Side-chain substitutions in a minibinder against an Alienimonas DUF2203 domain-containing protein

Target, the DUF2203 domain-containing protein from Alienimonas: MTRSADLSPTASPPGRSIGRPSALFTAERATATLPLVRRIVGDAVPLAHDLAERRARLAWVRRTPGSKRHHDGPHAEELEDVERELGRDADRLSGYVAEIRRLGAVLRDASGGLVEFPGPRVTADGEARDGFYSWRPGEDAVTHWRPAAADPADRAPLRSLAAPVGAAADLPAVDHAA

Starting design, a 76-residue minibinder: MSIEDEVFEELEEELEHLIDQLYESLDALDELADSGDEDNVEDIERLQRNIRKLARAYDDVREILREMREERRREQ

The predicted pose of the binder on its target:
């Protein structure tokens, strides 16, 4: 059993970077997870679409005046089979949601594949704000962020947010790395 | 606890282990990025390849767990 991640706390900056398995993210750290995230989301999105369609169809069938015959009539067994399949597929989708959470992220919109990574961003006023980096299928990297209070749909490209001040925007100029 | 339950637990534990290895690789990438040293290109590429290998291993374990769960259901 490997626990080398437990040794990282001694090298981490203050702020309890190890308090949970998911350290807070930067855009770069979130991007590095995408080889795994893409695989999980690639399974979750089609399943979420299929579930939504089949649930809508089942709900319509159950409101139809013939619903009594579906319970006791010649089609009752077929309807029960569909319901069992929907239940199994819903469990599978919940599993994909849990897998994303195990990575320290959140599958916010399963049908669209939107994944959010908790992490602060330094805004133009120089203050770190709580928020979420995000990614969805079709994007090559994690290139969007939103403040925690904003709606997930209001996520913005990193380049359209407040521009950093100079080359040392990550750190106030104590020393320059070579 | 049955032998199957022990195998399920071991596979779930392996998923957690792979996630721990992913976090190790992410921490290492963060440290290399903080250094700003262009001589780190080979190390960065190696870590990125390792992450892709971890993703494949994770996917393989997921597939095994899915098949075992379906088999257990059929036997009921």
């Amino acid at each position: 059993m490997t626990r080398s991640a437990d040794l990282s706390p001694t090298a981490s900056p203050p702020g309890r970077s190890i308090g949970r398995p998911s350290a807070l993210f930067t855009a770069e750290r979130a991007t590095a997870t995408l080889p795994l995230v893409r695989r999980i989301v690639g399974d979750a999105v089609p399943l979420a679409h299929d579930l939504a369609e089949r649930r809508a169809r089942l709900a319509w069938v159950r409101r139809t005046p013939g619903s009594k015959r579906h319970h006791d009539g010649p089609h009752a067994e077929e309807l029960e089979d569909v319901e069992r399949e929907l239940g199994r597929d819903a469990d599978r989708l919940s599993g994909y949601v849990a897998e994303i959470r195990r990575l320290g992220a959140v599958l916010r919109d399963a049908s669209g594949g939107l994944v959010e990574f908790p992490g602060p961003r330094v805004t133009a006023d120089g203050e770190a704000r709580d928020g979420f980096y995000s990614w969805r299928p079709g994007e090559d990297a994690v290139t969007h962020w939103r403040p925690a209070a904003a709606d997930p749909a209001d996520r913005a490209p990193l380049r359209s947010l407040a521009a950093p001040v100079g080359a040392a925007a990550d750190l106030p100029a104590v020393d320059h790395a070579a | 606890m049955s032998i199957e339950d022990e195998v399920f637990e071991e596979l779930e534990e392996e998923l957690e282990h792979l996630i721990d290895q992913l976090y190790e690789s992410l921490d290492a990438l963060d440290e290399l990025a903080d250094s700003g040293d262009e001589d780190n290109v080979e190390d960065i590429e190696r870590l990125q390849r390792n992450i892709r290998k971890l993703a494949r291993a994770y996917d393989d374990v997921r597939e095994i767990l899915r098949e075992m769960r379906e088999e257990r259901r059929r036997e009921q």

The site on the target was mostly helical, with nonpolar A32, P35, L36, I40 and L103 lying among charged residues such as R29, R39, D43 and E99. On binder helix 1, Y23 lay against target L103, L26 against target R29, A32 and T33, and both D27 and D30 formed salt bridges with target R29. Binder helix 2 presented A55, Y58, D59, R62 and R66 to the surface formed by target P35, L36, R39, I40, D43 and E99.

All structures here were computed, and every statement about binding is a prediction drawn from the modeled interface, not a measurement. Each step made substitutions in the parent sequence, meaning the best binder up to that point.

The first step, L26V, ranked far worse than the starting design. The leucine had rested against target R29, A32 and T33, and with valine the binder could not be placed reliably. Valine is shorter and, being branched next to the backbone, less suited to a helix, so either reach or helix stability may have suffered.

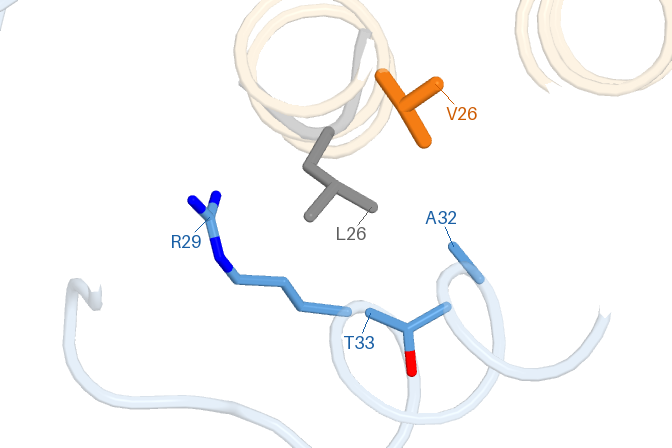
L26V, overlaid on the parent's pose near target R29, A32 and T33, with the old side chain gray, the new one orange and target residues blue. Here and below, any dashes link polar atoms that lie close in one sampled model; only those that persist from model to model count as bonds in the text.

L26M came out behind in the prediction. Methionine kept contact with target R29 and T33 but not A32, the binder shifted, and its Y58 no longer leaned on target E99. A long, flexible side chain apparently replaced leucine better than valine had, without reproducing its fit.

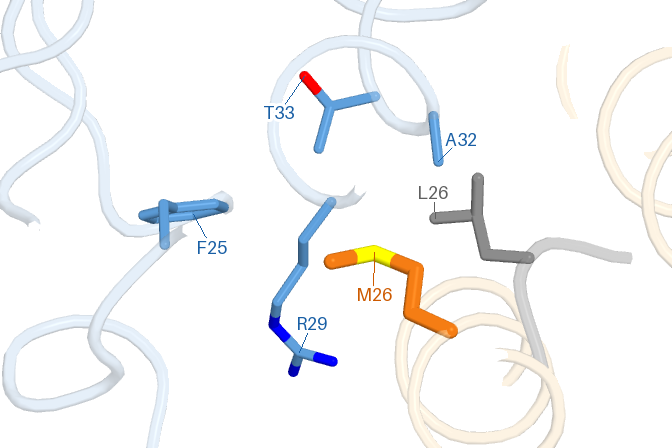
L26M with target F25, R29, A32 and T33.

A33L was predicted to bind more tightly and became the parent sequence. The alanine, on helix 1, had made no lasting contact with the target, whereas leucine reached target E28. The larger side chain probably extended the interface by covering the nonpolar stem of that glutamate.

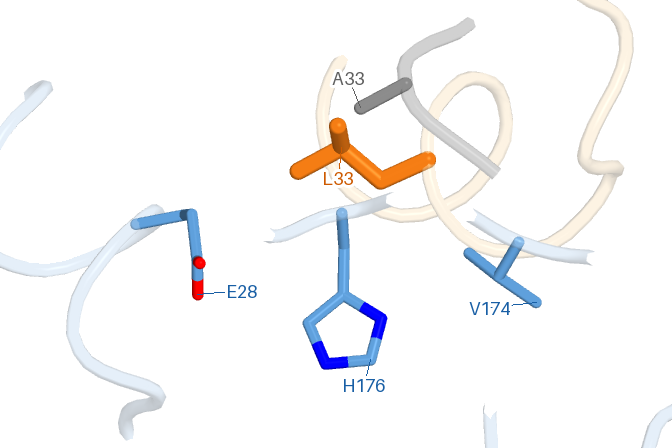
A33L with target E28, V174 and H176.

Y23M+D39A ranked worse than the new parent sequence. Methionine still touched target L103, but it could not make the tyrosine's hydrogen bonds to the backbone of target R102 and G104. New contacts from binder L22 to target L103 and from the binder L26 backbone to target R29 did not compensate. Binder position 39, on helix 2, had no stable contact in either form, so the lost hydrogen bonds were the likelier cause, although the substitutions were not tested separately.

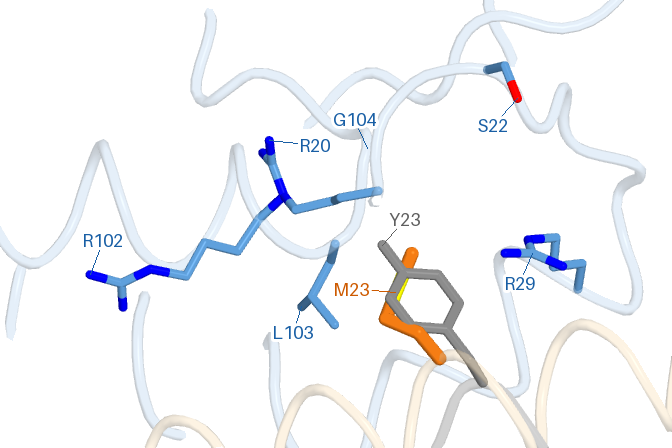
Y23M with target R102, L103, G104 and nearby residues.

With A55S, the binder was predicted to bind more weakly. Serine sat against target P35 and L36 as alanine had, but a backbone hydrogen bond to target R39 disappeared, as did the contact between binder Y58 and target I40. A hydroxyl group may be costly to bury against such a nonpolar patch.

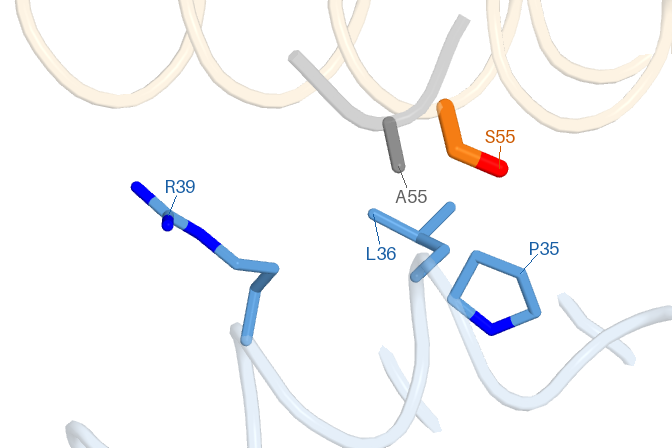
A55S with target P35, L36 and R39.

L15R left the ranking essentially unchanged and was not kept. The helix 1 leucine had not engaged the target, while arginine formed a salt bridge with target E99, and binder L22 gained contact with target L36. The new ion pair may have been worth little because that glutamate already had partners in binder Y58 and R62.

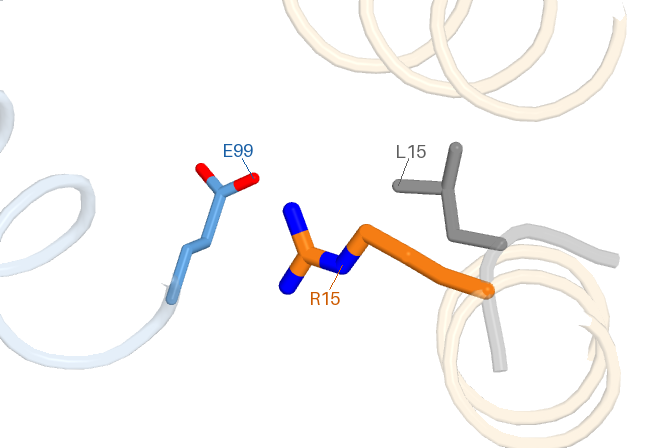
L15R with target E99.

D30A fell far behind the parent sequence in the prediction. The aspartate had both lain against target R29 and paired with its charge, and without it no dependable binding arrangement emerged. This suggested that the salt bridge anchored helix 1 and that binder D27 could not do the job alone.

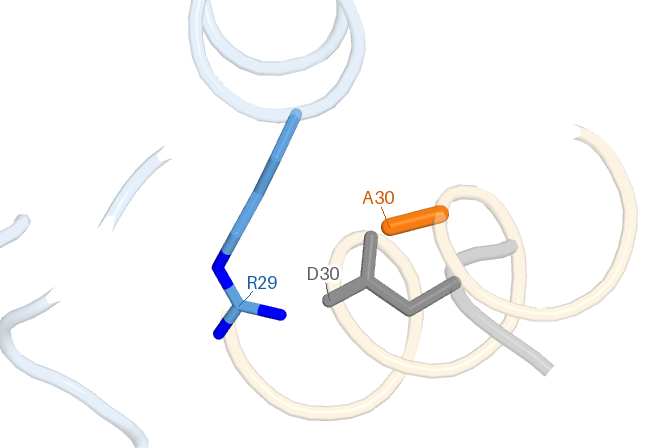
D30A, overlaid on the parent's pose beside target R29.

R73A ranked about level with the parent sequence, which was retained. The helix 2 arginine had touched target R88, bringing two positive charges close together, and alanine gave up that contact. Relief of the repulsion may have offset the lost packing, or both may have mattered little.

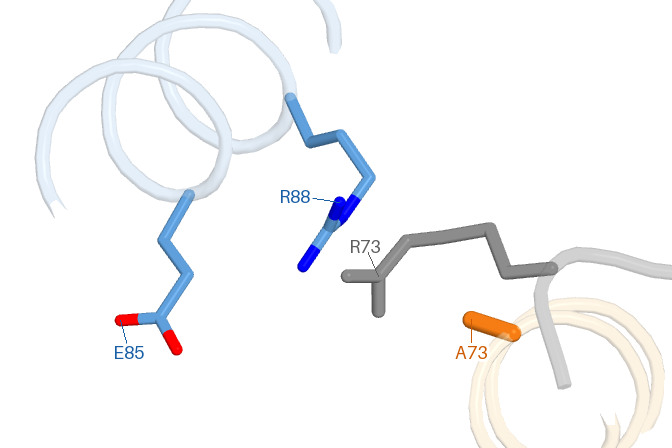
R73A with target E85 and R88.

D30A+E63D ranked far worse. The variant lacked the carboxylate that had paired with target R29, and its placement was uncertain. Binder E63 had made no persistent target contact, and the earlier result for D30A alone was enough to account for the drop.

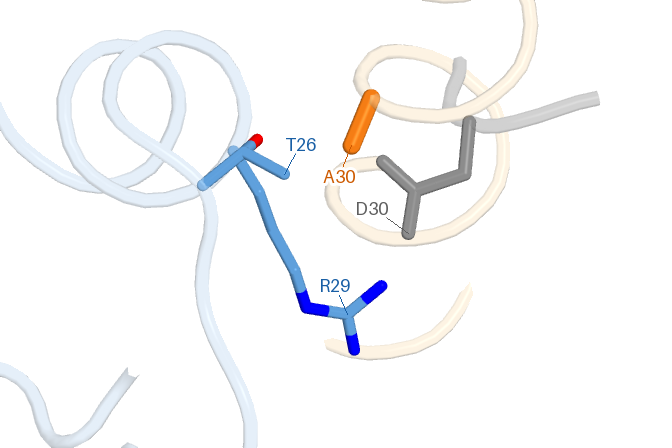
D30A, overlaid on the parent's pose beside target T26 and R29.

L33Y made no clear difference to predicted binding, so leucine stayed. Tyrosine lay against target E28 just as leucine had. The position appeared to reward a side chain large enough to reach the target, whether aliphatic or aromatic.

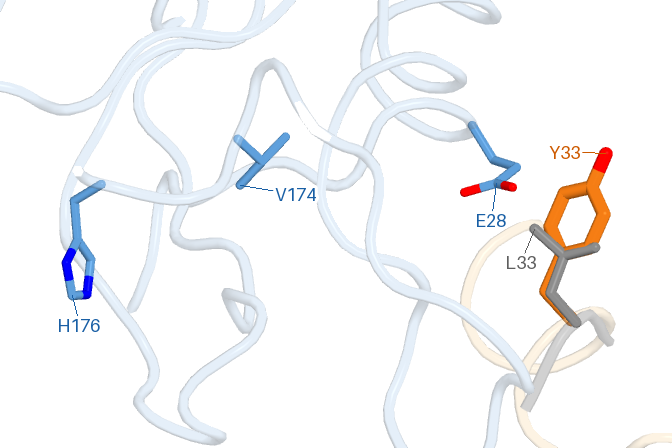
L33Y with target E28, V174 and H176.

E16D+R52E came out about even in the prediction and was not carried forward. Binder E16 had only grazed target R102, and aspartate formed a salt bridge with it. Binder position 52 stayed against target P35 despite the charge reversal, consistent with a contact made through side-chain carbons. Either both effects were small or they cancelled.

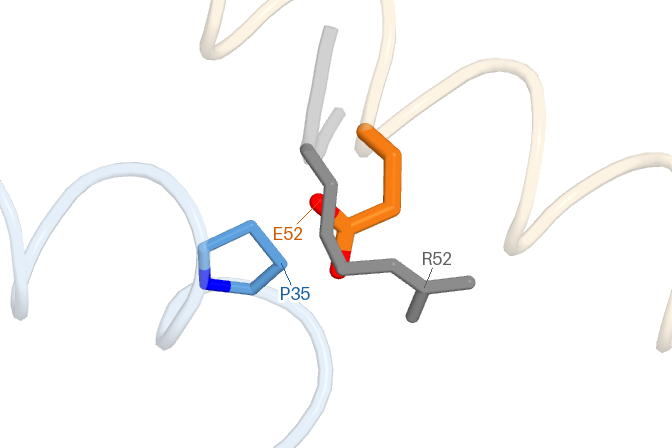
R52E with target P35.

L26E+D59Q was predicted to bind far more weakly. The first substitution put a charge where leucine had fitted against target R29, A32 and T33, and the second removed the charge that had paired with target R39. The resulting complex was too uncertain for new contacts to be read. The earlier sensitivity of binder position 26 pointed to L26E, but a contribution from D59Q could not be excluded.

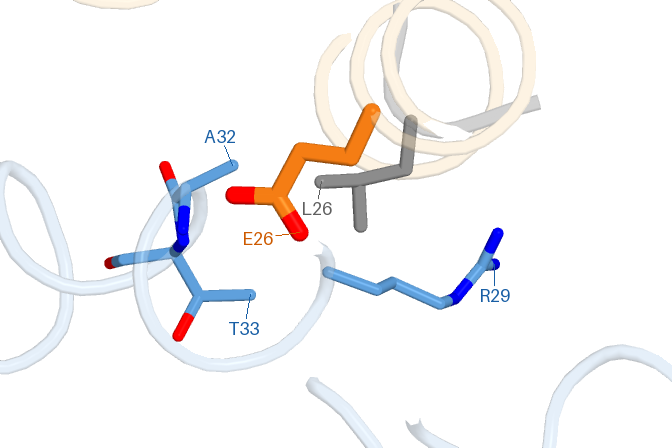
L26E, overlaid on the parent's pose near target R29, A32 and T33.

A55W came out far behind in the prediction. Alanine had fitted against target P35 and L36, with a backbone hydrogen bond to target R39, and the tryptophan variant found no well-defined position on the target. The indole ring was probably too large for a spot where the two helices approached closely.

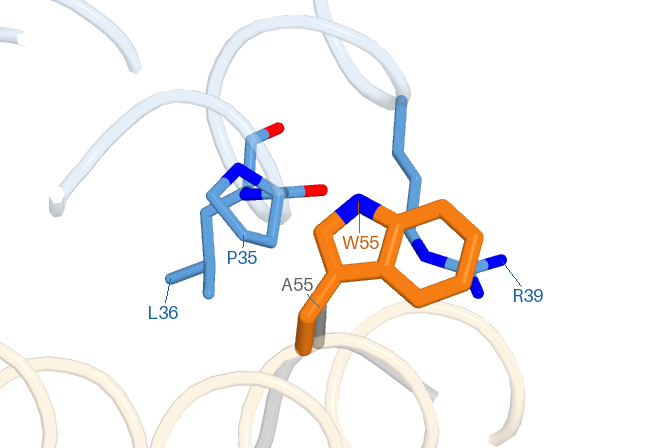
A55W, overlaid on the parent's pose near target P35, L36 and R39.

D59L+R66F ranked better and became the parent sequence. Binder D59 had formed a salt bridge with target R39 but also sat near the like charge of target D43. Leucine kept the packing against target R39 and added target L36. Binder R66 had paired with target D43, whereas phenylalanine lay against target Y96. The binder shifted, so that its R62 gained packing against target E99, its L26 left target A32 and its Y58 left target I40. Nonpolar contact and reduced repulsion plausibly outweighed the lost salt bridges, though neither substitution could be credited alone.

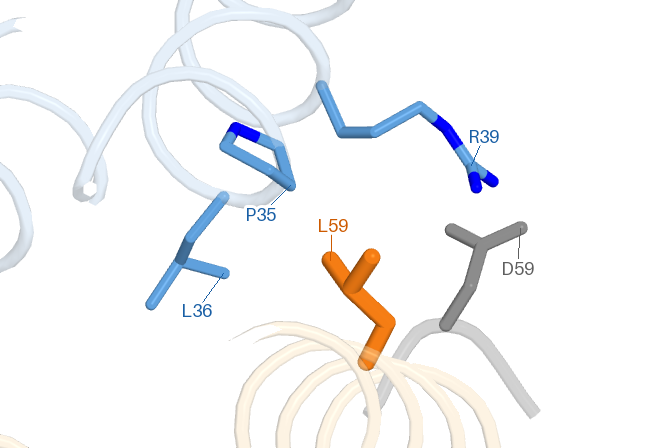
D59L with target P35, L36 and R39.

Y58R+R73Y ranked far worse than that parent sequence. Binder Y58 had rested on target L36 and E99 and hydrogen-bonded to the latter, while arginine made only glancing contact with either. Tyrosine at binder position 73 kept contact with target R88 without the repulsion, and salt bridges appeared from binder E16 to target R102 and from binder E70 to target R88. Since R73A had been neutral earlier, loss of the Y58 ring was the more probable cause, although it was not isolated.

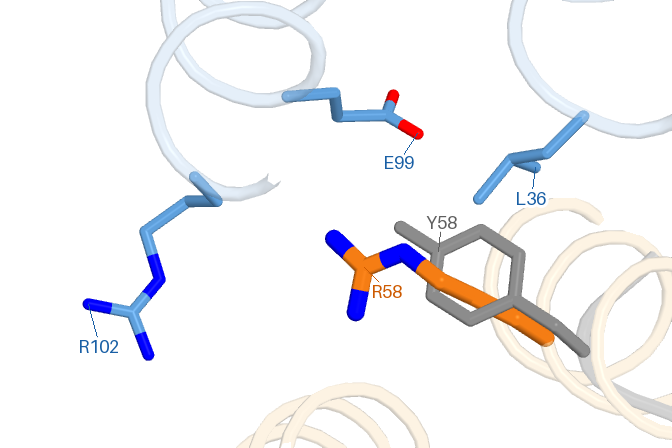
Y58R with target L36, E99 and R102.

The best design overall carried A33L+D59L+R66F. It ranked far better than the starting design, and its interface was predicted with confidence.

Final design: MSIEDEVFEELEEELEHLIDQLYESLDALDELLDSGDEDNVEDIERLQRNIRKLARAYLDVREILFEMREERRREQ

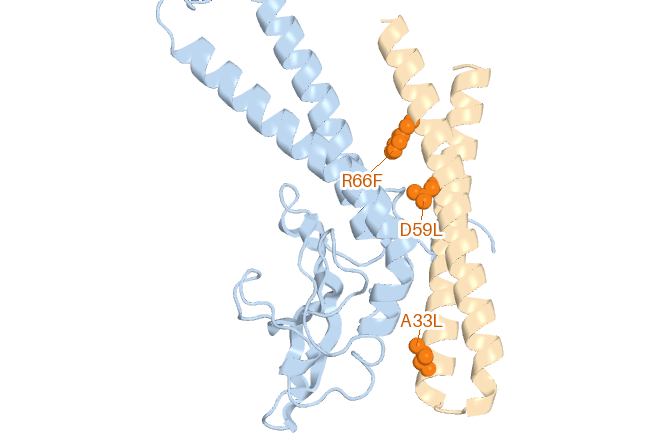
The final complex, with the target pale blue, the binder pale orange and the side chains changed by A33L+D59L+R66F as orange spheres.

On binder helix 1, the predictions favored an aspartate at position 30, paired with target R29 alongside binder D27, and a leucine at 26 against target R29 and T33. They also favored a large side chain at 33, either leucine or tyrosine, to reach target E28, and probably a tyrosine at 23 to hydrogen-bond with the target backbone around L103. On helix 2, they favored a small, nonpolar alanine at 55 against target P35 and L36, and probably a tyrosine at 58 against target L36 and E99. Leucine at 59 and phenylalanine at 66 were favored as a pair, covering target L36, R39 and Y96. Binder R62 bridged target D43 and E99 but was never varied.

The predictions disfavored removing the acid at binder position 30, exchanging the leucine at 26, and placing a polar or bulky residue at 55. On the evidence of paired substitutions, replacing the tyrosines at 23 and 58 was also disfavored. Extra salt bridges from binder positions 15 and 16 brought no evident gain, and the predicted improvements came with larger nonpolar side chains placed where the target had room for them.